# Mutating a minibinder against a Sphingomonas diguanylate cyclase

Our target was a diguanylate cyclase from Sphingomonas, a member of the enzyme family that makes the bacterial messenger cyclic di-GMP. The site combined exposed strand backbone, several leucines and neighboring helices bearing charged residues.

Target sequence: MTTPSEIDREELRNLRLLGEYCSDVIATVNAEMIFSYISPSVERLFGWPVEAALGHSIAEFVVAEDLPEIAAATAQLRAGQIRSATVTVRIRRYDGTLVWTEITSRPVGGPTLDGLGERAVVIRDISERKLLEDQLIAMAMKDGLTGLANRRAFDIALAKAWTQVKTMKNQMSLLLLDVDHFKEFNDSYGHQTGDDCLRAIATALQALPLSSDDIVARYGGEELAIVLAQGGADWAADIGQRACDAVRGLQLPHRHAPTDARILTISVGAATVLWRHGGSAEMPHALIASADRALYLAKKSGRNQVCTGLVLGASG

Starting minibinder, 64 residues: PDIGKMTPEELPDYFKKLKINPELTRVYFKDSALAKKADGKDREFYQMNMINATKGMISILKEI

Modelled complex:
Amino acid sequence: MTTPSEIDREELRNLRLLGEYCSDVIATVNAEMIFSYISPSVERLFGWPVEAALGHSIAEFVVAEDLPEIAAATAQLRAGQIRSATVTVRIRRYDGTLVWTEITSRPVGGPTLDGLGERAVVIRDISERKLLEDQLIAMAMKDGLTGLANRRAFDIALAKAWTQVKTMKNQMSLLLLDVDHFKEFNDSYGHQTGDDCLRAIATALQALPLSSDDIVARYGGEELAIVLAQGGADWAADIGQRACDAVRGLQLPHRHAPTDARILTISVGAATVLWRHGGSAEMPHALIASADRALYLAKKSGRNQVCTGLVLGASG
Amino acid sequence: PDIGKMTPEELPDYFKKLKINPELTRVYFKDSALAKKADGKDREFYQMNMINATKGMISILKEI
């Protein structure tokens, strides 16, 4: 026979089990945002002992830069503009590491004249969602054939390097690279062999002694680009020469290459910008134009070589 | 010192002798040699690189 106390006991056991095995932290906070209850899952998920959280403000665990989002959501709840608020904020685990969370807050009962009373709060670890989102973004920033950065990633990297030059009074360089006689290569060997050639070139360029701030990208069909976020004209010329040497070292046969070696080569146009007090969208255009002109000259001068240009950034 | 009286044409040799900025010096003299062999828009490109190197040298001297 089931009595009211047996039903209450079973319901309590079920709630305790949910609190222990839930992937979320379930809590209540008072009007001052102080935890009045927090489920035991907080220790498993965030490492906090329950007693370390009780009596403390949820704001103590949120990264300071993210607190305005909580304040805005609280104000909307207080005004009755919304019945529930969800914010995405970083919480500090007990070991000091940060984790992205989604916090959903809902008042217990209706709004009051003096503000919010007690609120039910659900804290969800969204690390897996963030990881999957980052993986999708990374896939959208890669060229499918070569694994190099794509044009979108190139544009972002160029803009980032530009901002750094403007801020730090550093130098940056852009290299534009073309595969010499690539149309004739494809006509002779087929497009699948041409694709294998682009993959081999991409691998060789990624092996260059680049920094973590530098990027190698597929700029177009047979056009490649390198952004050197630091270093000057000598470094750009050295990297360009190393690129030419690396591709030549692949010894890829090209029966219609006009050289005695009958191998596939690349040509490089490098441009370096220095010393700016201000910048505009025109500065990346001027750097691209200089590198493009240098590439043209490298081809006109016999291919399989580097030509360079120098650009001054606009002063203030 | 006589730096304030130096013409822009004298700066590259000055930088070369004193090794003030070897990189700009190499740009200037490399493109000077290339400009002598080029004509038309090709020469103009090399000459613009020389002009930019000289402007960079002037900027460096103003900061010293």

Every structure was predicted, and every outcome came from comparing computed interfaces rather than from measurement.

Let's get our bearings: numbers up to 64 belong to the binder, and all higher ones to the target. On binder helix 2, Glu23 and Arg26 met the target around Asp234. On helix 3, Asp42 and Phe45 lay against the helix carrying Arg293, while Asn49 and Asn52 hydrogen-bonded to strand backbone. A script chose the mutations, making each variant from the running best.

## Glu23Gln + Phe45Tyr + Glu63Ser

Glu23 hydrogen-bonded to the backbone of Ala233 and Asp234, Phe45 nestled among Arg293, Ala294, Leu297, Thr308 and Gly309, and Glu63 had no regular partner.

The calculation strongly disfavored this variant, so the starting design stayed. No reliable binding arrangement emerged. Removing the charge at 23 or adding a hydroxyl at 45 might have disturbed a close fit.

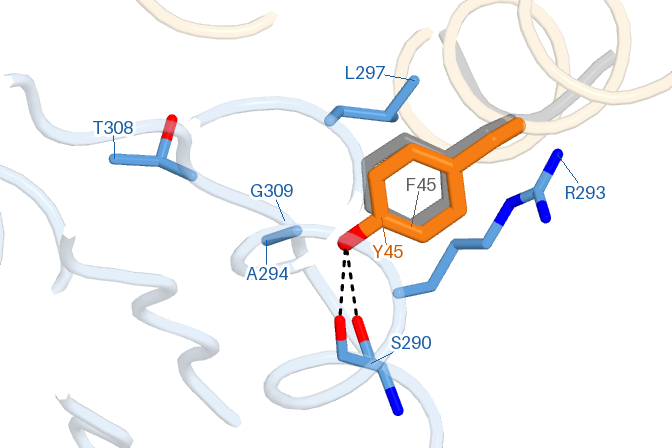
Phe45Tyr near target Arg293, Ala294, Leu297 and Thr308, with the old side chain gray, the new one orange and target residues blue. Throughout, dashed lines are the polar contacts of just the one model drawn; the text counts only contacts that most of the models share.

## Pro12Val

Pro12, in binder helix 1, made no sustained contact with the target.

Predicted affinity rose, and this became the running best. Valine made no sustained contact either, so the interface offered no explanation. Replacing proline may have helped the binder's own fold.

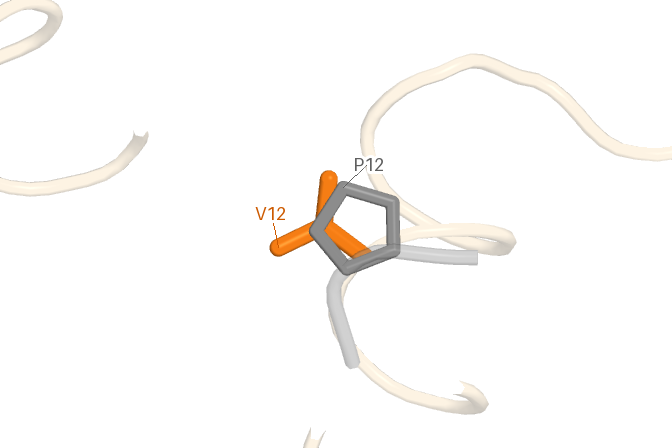
Pro12Val, with no target residue close enough to show.

## Ile64Leu

Ile64, at the binder's C terminus, had no consistent target partner.

The modelled interaction was essentially unchanged, and the mutation was dropped. Leucine also stayed clear of the target, which probably made the swap unimportant.

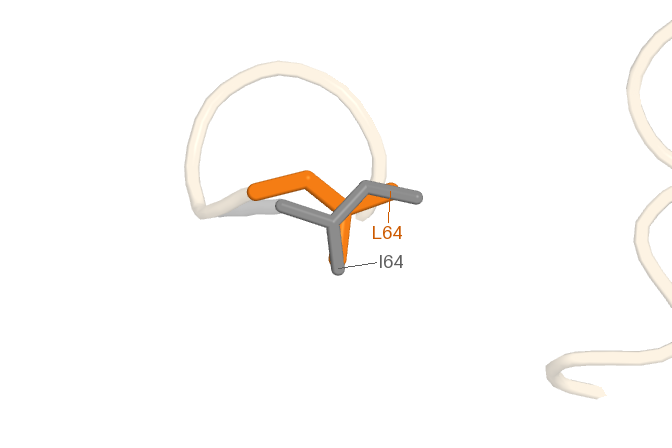
Ile64Leu, with no target residue nearby.

## Asp42Glu

Asp42 formed salt bridges with Arg293 and Lys300 and rested against Leu297 and Lys300. What would one more methylene do?

Predicted affinity fell sharply, and aspartate stayed. Glutamate kept the Leu297 and Lys300 contacts but lost the bridge to Arg293. Charge alone was apparently insufficient: the shorter side chain seemed to place its carboxylate where both partners could reach it.

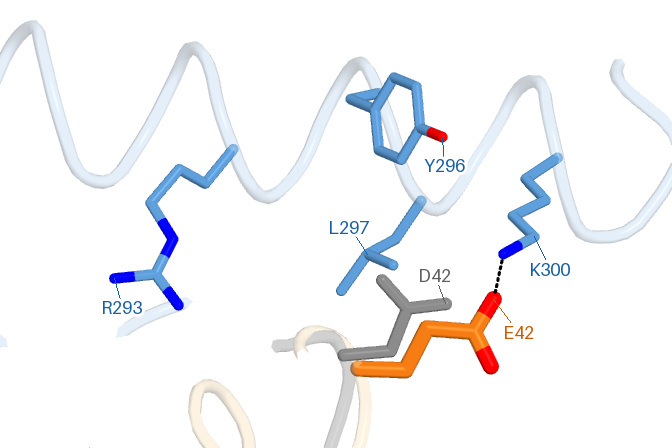
Asp42Glu beside target Arg293, Tyr296, Leu297 and Lys300.

## Lys16Met + Gly56Ala

Lys16 in helix 1 lacked a target partner, while Gly56 in helix 3 grazed Leu274, Arg276 and Leu312.

The calculation favored the pair, and both were carried forward. Met16 remained outside the interface, Ala56 grazed the same residues, and binder Leu24 loosened against Leu274. These contacts did not explain the gain, although alanine generally stabilizes a helix better than glycine.

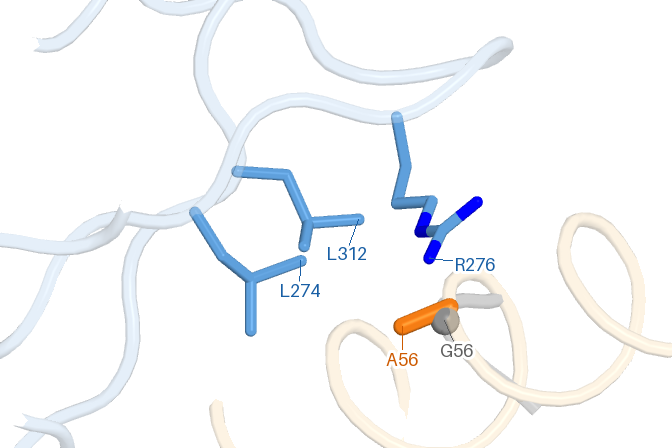
Gly56Ala near target Leu274, Arg276 and Leu312.

## Leu24Ile + Phe45Tyr + Asn49Asp

Leu24 brushed Leu274 and Leu310, and Phe45 sat between the target's helix and strand. Asn49 lay against Gly309, hydrogen-bonding to the backbone of Thr308 and Leu310.

This variant was heavily disfavored and discarded, with no dependable placement on the target. Aspartate lacks asparagine's side-chain hydrogen-bond donor, which could have spoiled the backbone pairing. Tyr45 was again a suspect, but no mutation was isolated.

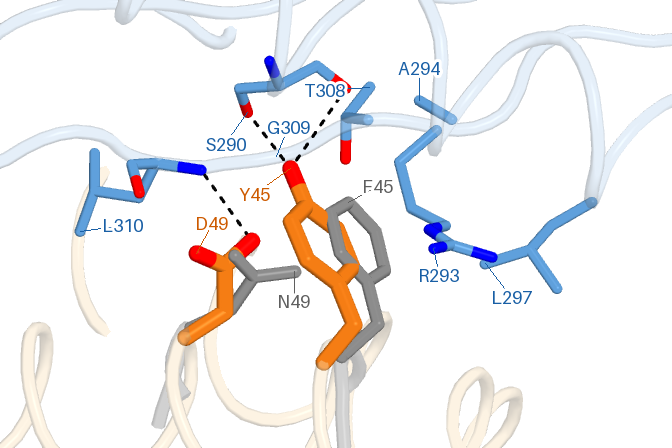
Phe45Tyr + Asn49Asp among target Arg293, Leu297, Thr308, Gly309 and Leu310.

## Lys30Ser

Lys30, in helix 2, just reached Thr308.

The modelled interaction got weaker, so lysine was retained. Serine had no lasting target contact, suggesting that even a light touch from a long side chain was useful here.

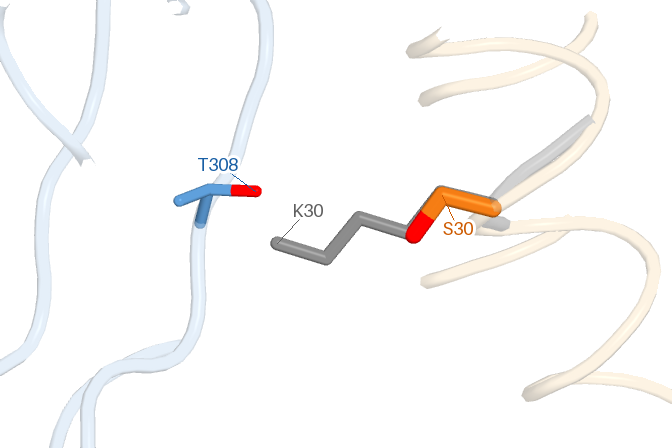
Lys30Ser near target Thr308.

## Arg26Gln + Ser59Val

Arg26 formed a salt bridge with Asp234. Ser59, in helix 3, leaned on Arg276 and hydrogen-bonded to the backbone of His277, in a target loop.

Predicted affinity fell steeply, and neither mutation was kept. Gln26 only skimmed Asp234, and Val59 touched Arg276 and His277 without the hydrogen bond. Binder Val27 and Ile60 also lost their packing against Leu310 and Arg276, respectively. Either missing polar interaction could have mattered.

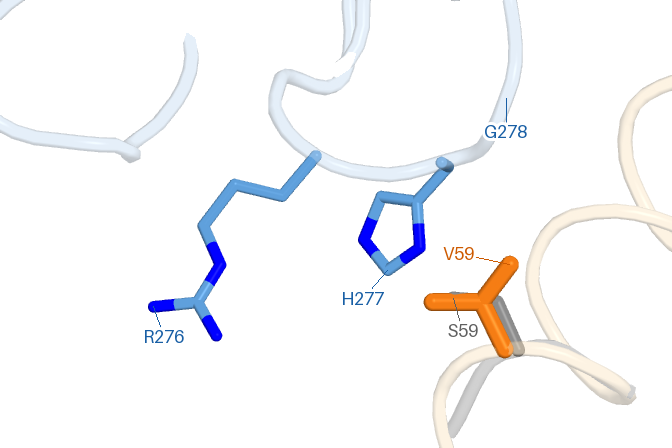
Ser59Val beside target Arg276, His277 and Gly278.

## Asp31Asn

Asp31, in helix 2, had no persistent target contact.

The calculation showed no real preference, and the running best stood. Asn31 brushed Thr308, apparently too lightly to matter.

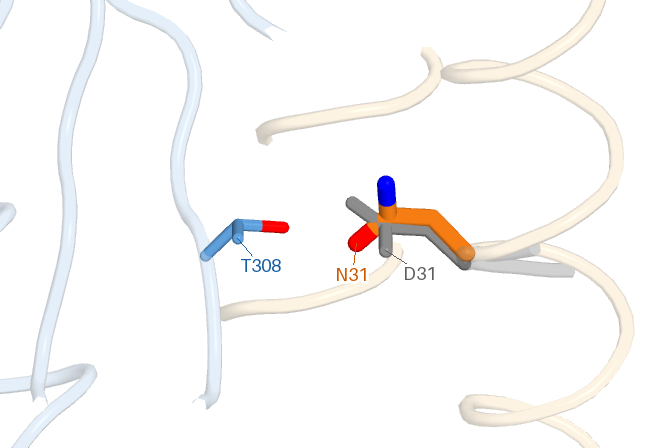
Asp31Asn near target Thr308.

## Ser59Glu + Lys62Gln

Ser59 contacted Arg276 and the His277 backbone, whereas Lys62, a turn further along, had no target partner.

Predicted affinity held roughly level, and the pair was set aside. Glu59 lay against Arg276 without the His277 hydrogen bond, and Gln62 remained free. A more negative surface near the arginine may have offset the lost bond.

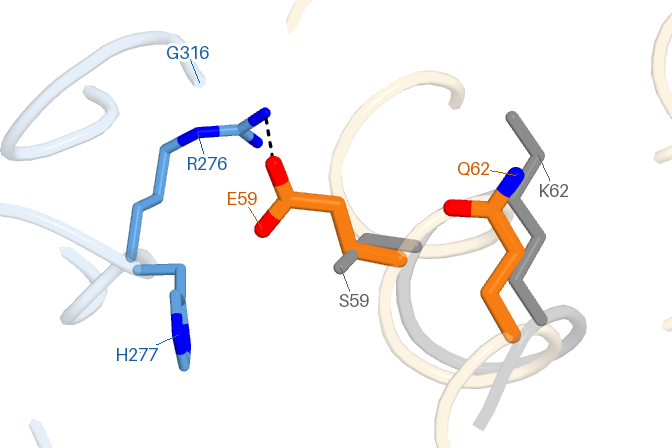
Ser59Glu + Lys62Gln with target Arg276, His277 and Gly316.

## Glu23Asp + Glu63Arg

Glu23 lay across Gly232, Ala233 and Asp234, bonding to backbone at the start of a target helix. By now, Glu63 had a salt bridge with Arg276.

The calculation disfavored the variant, and it was dropped. Asp23 kept the hydrogen bonds but packed only against Asp234. Arg63 traded the salt bridge for a bond to Arg276's backbone. Binder Ala56 and Ser59 gained contacts with His277, while Ser59 and Ile60 lost their packing against Arg276. Shorter reach at 23 or reversed charge at 63 could explain the result.

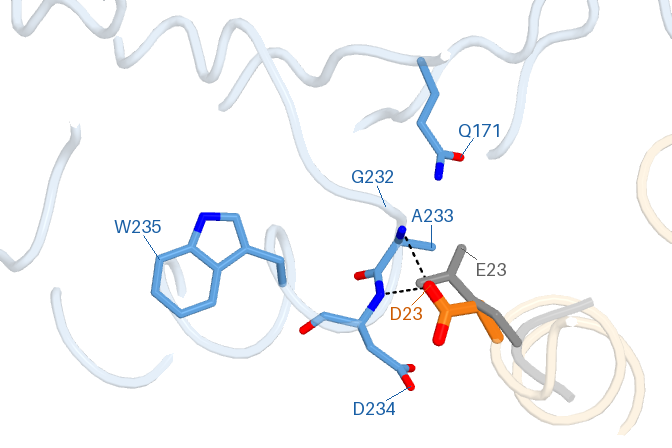
Glu23Asp near target Gly232, Ala233, Asp234 and Trp235.

## Lys30Glu + Lys41Tyr

Both lysines made glancing contacts, Lys30 with Thr308 and Lys41, in helix 3, with Arg293.

The modelled interaction got much weaker, so both stayed. Tyr41 lay against Arg293 and hydrogen-bonded to it through its own backbone, but Glu30 lost touch with Thr308. That loss echoed Lys30Ser, though the tyrosine may have shared the blame despite its added contacts.

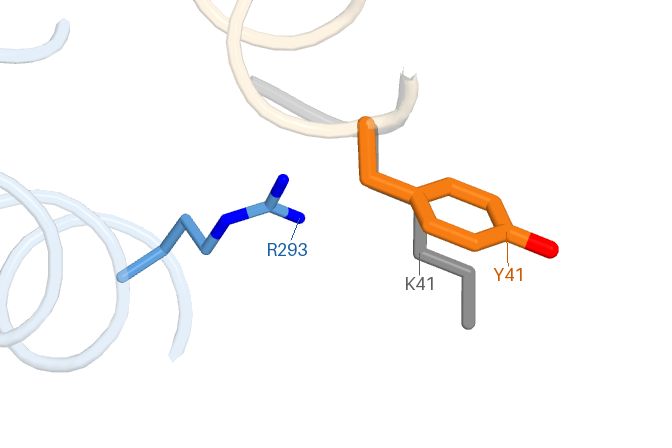
Lys41Tyr beside target Arg293.

## Val27Ala + Asn49Ser

Val27, in helix 2, rested on Leu310, while Asn49 spanned the backbone of Thr308 and Leu310.

Predicted affinity fell a long way, and the running best was unchanged. Ala27 scarcely reached Leu310, and Ser49 kept only the bond to Leu310. Both replacements were probably too short to hold the strand as before.

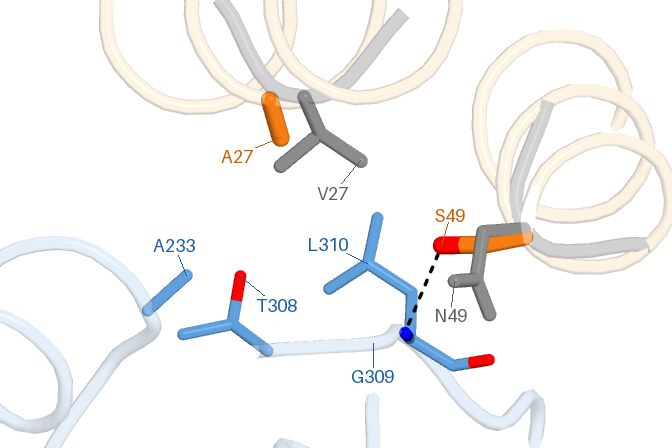
Val27Ala + Asn49Ser with target Ala233, Thr308, Gly309 and Leu310.

## Ala53Leu

Ala53, in helix 3, lightly touched Leu310.

Leucine was strongly disfavored by the calculation and was not kept. It packed against Leu310, but binder Val27 and Asn52 lost their own packing there. The larger side chain seems to have crowded out its neighbors, so a new contact came at a net cost.

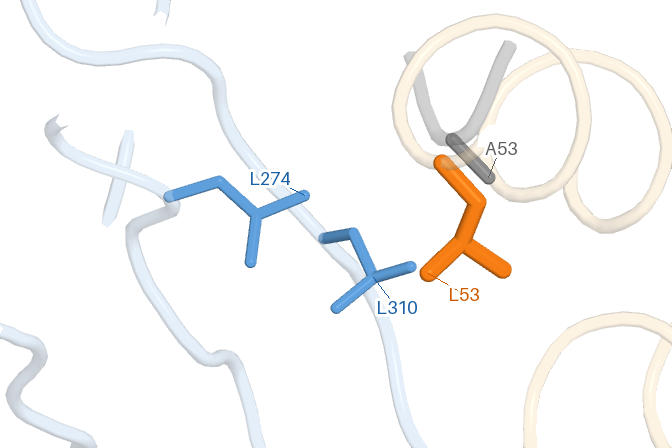
Ala53Leu near target Leu274 and Leu310.

## Leu24Met + Ser59Pro + Glu63Asp

Leu24 skimmed Leu274 and Leu310, Ser59 met Arg276 and His277, and Glu63 paired with Arg276.

The modelled interaction became far weaker, and the variant was discarded. Met24 settled against both leucines, but Pro59 and Asp63 lost contact with the target, and packing by binder Glu23, Val27 and Asp42 diminished. Proline may have distorted helix 3, although its effect was not separated from the others.

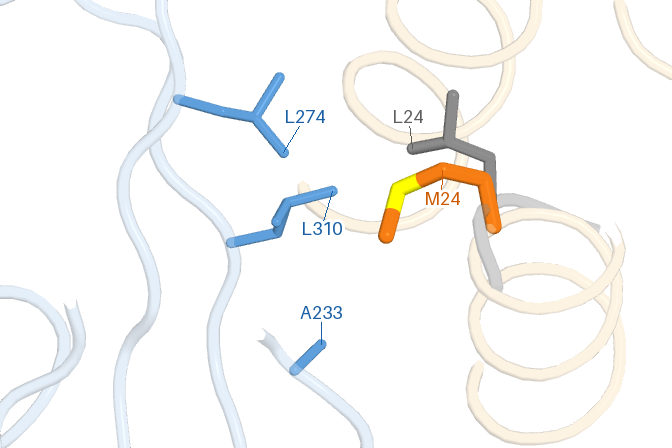
Leu24Met with target Ala233, Leu274 and Leu310.

## Phe45Thr

The Phe45 ring lay between Arg293, Ala294 and Leu297 on the target helix and Thr308 and Gly309 on the strand.

Predicted affinity fell drastically, and phenylalanine stayed. The binder could no longer be placed with confidence. Small, polar threonine presumably could not replace the ring's broad nonpolar surface.

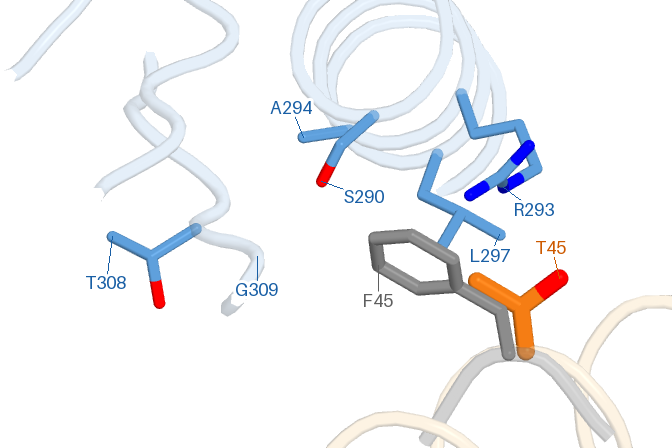
Phe45Thr among target Arg293, Ala294, Leu297, Thr308 and Gly309.

## Phe15Met + Ser59Glu + Lys62Gln

Phe15, in helix 1, and Lys62 had no regular target partners. Ser59 touched Arg276 and bonded to the His277 backbone.

The modelled interaction got stronger, and all three mutations were kept. Met15 and Gln62 stayed outside the interface. Glu59 packed against Arg276 and His277, formed a salt bridge with the arginine, and hydrogen-bonded to the histidine's side chain and backbone. Binder Ala56 also settled against Arg276.

Recall that Ser59Glu + Lys62Gln alone had been neutral, so Phe15Met made the difference in this combination. It may have adjusted the binder's internal packing so that Glu59 met the loop better.

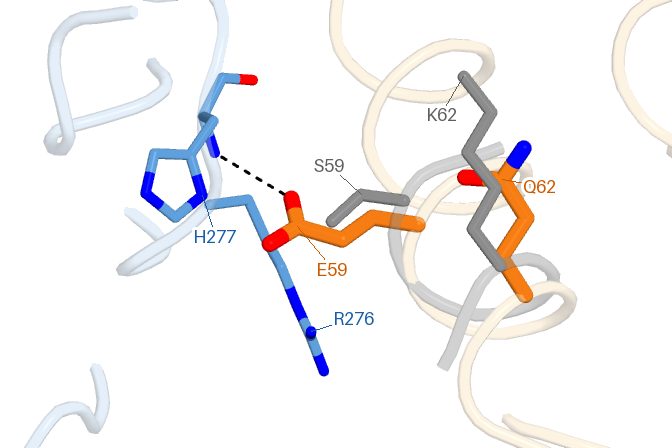
Ser59Glu + Lys62Gln beside target Arg276 and His277.

## What this target wants from a binder

The overall best design carried Pro12Val + Phe15Met + Lys16Met + Gly56Ala + Ser59Glu + Lys62Gln. The calculation favored it far above the start, and its interface was confidently predicted.

Final sequence: PDIGKMTPEELVDYMMKLKINPELTRVYFKDSALAKKADGKDREFYQMNMINATKAMIEILQEI

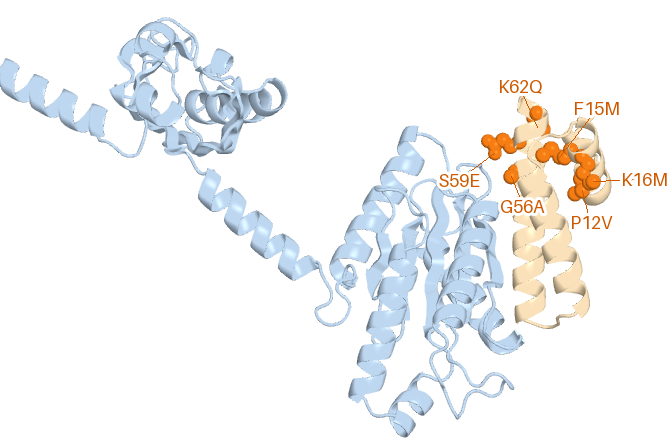
The whole final complex, with the target pale blue, the binder pale orange and side chains that differ from the start as orange spheres.

So what should we take away? The predictions favor a binder with phenylalanine at 45, between the target's helix and strand, and a short aspartate at 42, bridging Arg293 and Lys300. Along the strand, they favor keeping asparagines at 49 and 52 for backbone hydrogen bonds, valine at 27 against Leu310, a small residue at 53, and lysine at 30, which ultimately hydrogen-bonded to Thr308.

Around that center, the favored design kept Glu23 and Arg26 near Asp234 and presented Ala56, Glu59, Ile60 and Glu63 to Arg276, though none of these was tested alone. Every predicted gain also included a helix 1 mutation outside the interface, suggesting that the supporting fold mattered.

The predictions argue against lengthening 42, enlarging 53, shortening 30 or putting a small polar residue at 45. On evidence from combined mutations only, they also discourage tyrosine at 45, aspartate or serine at 49, and valine or proline at 59.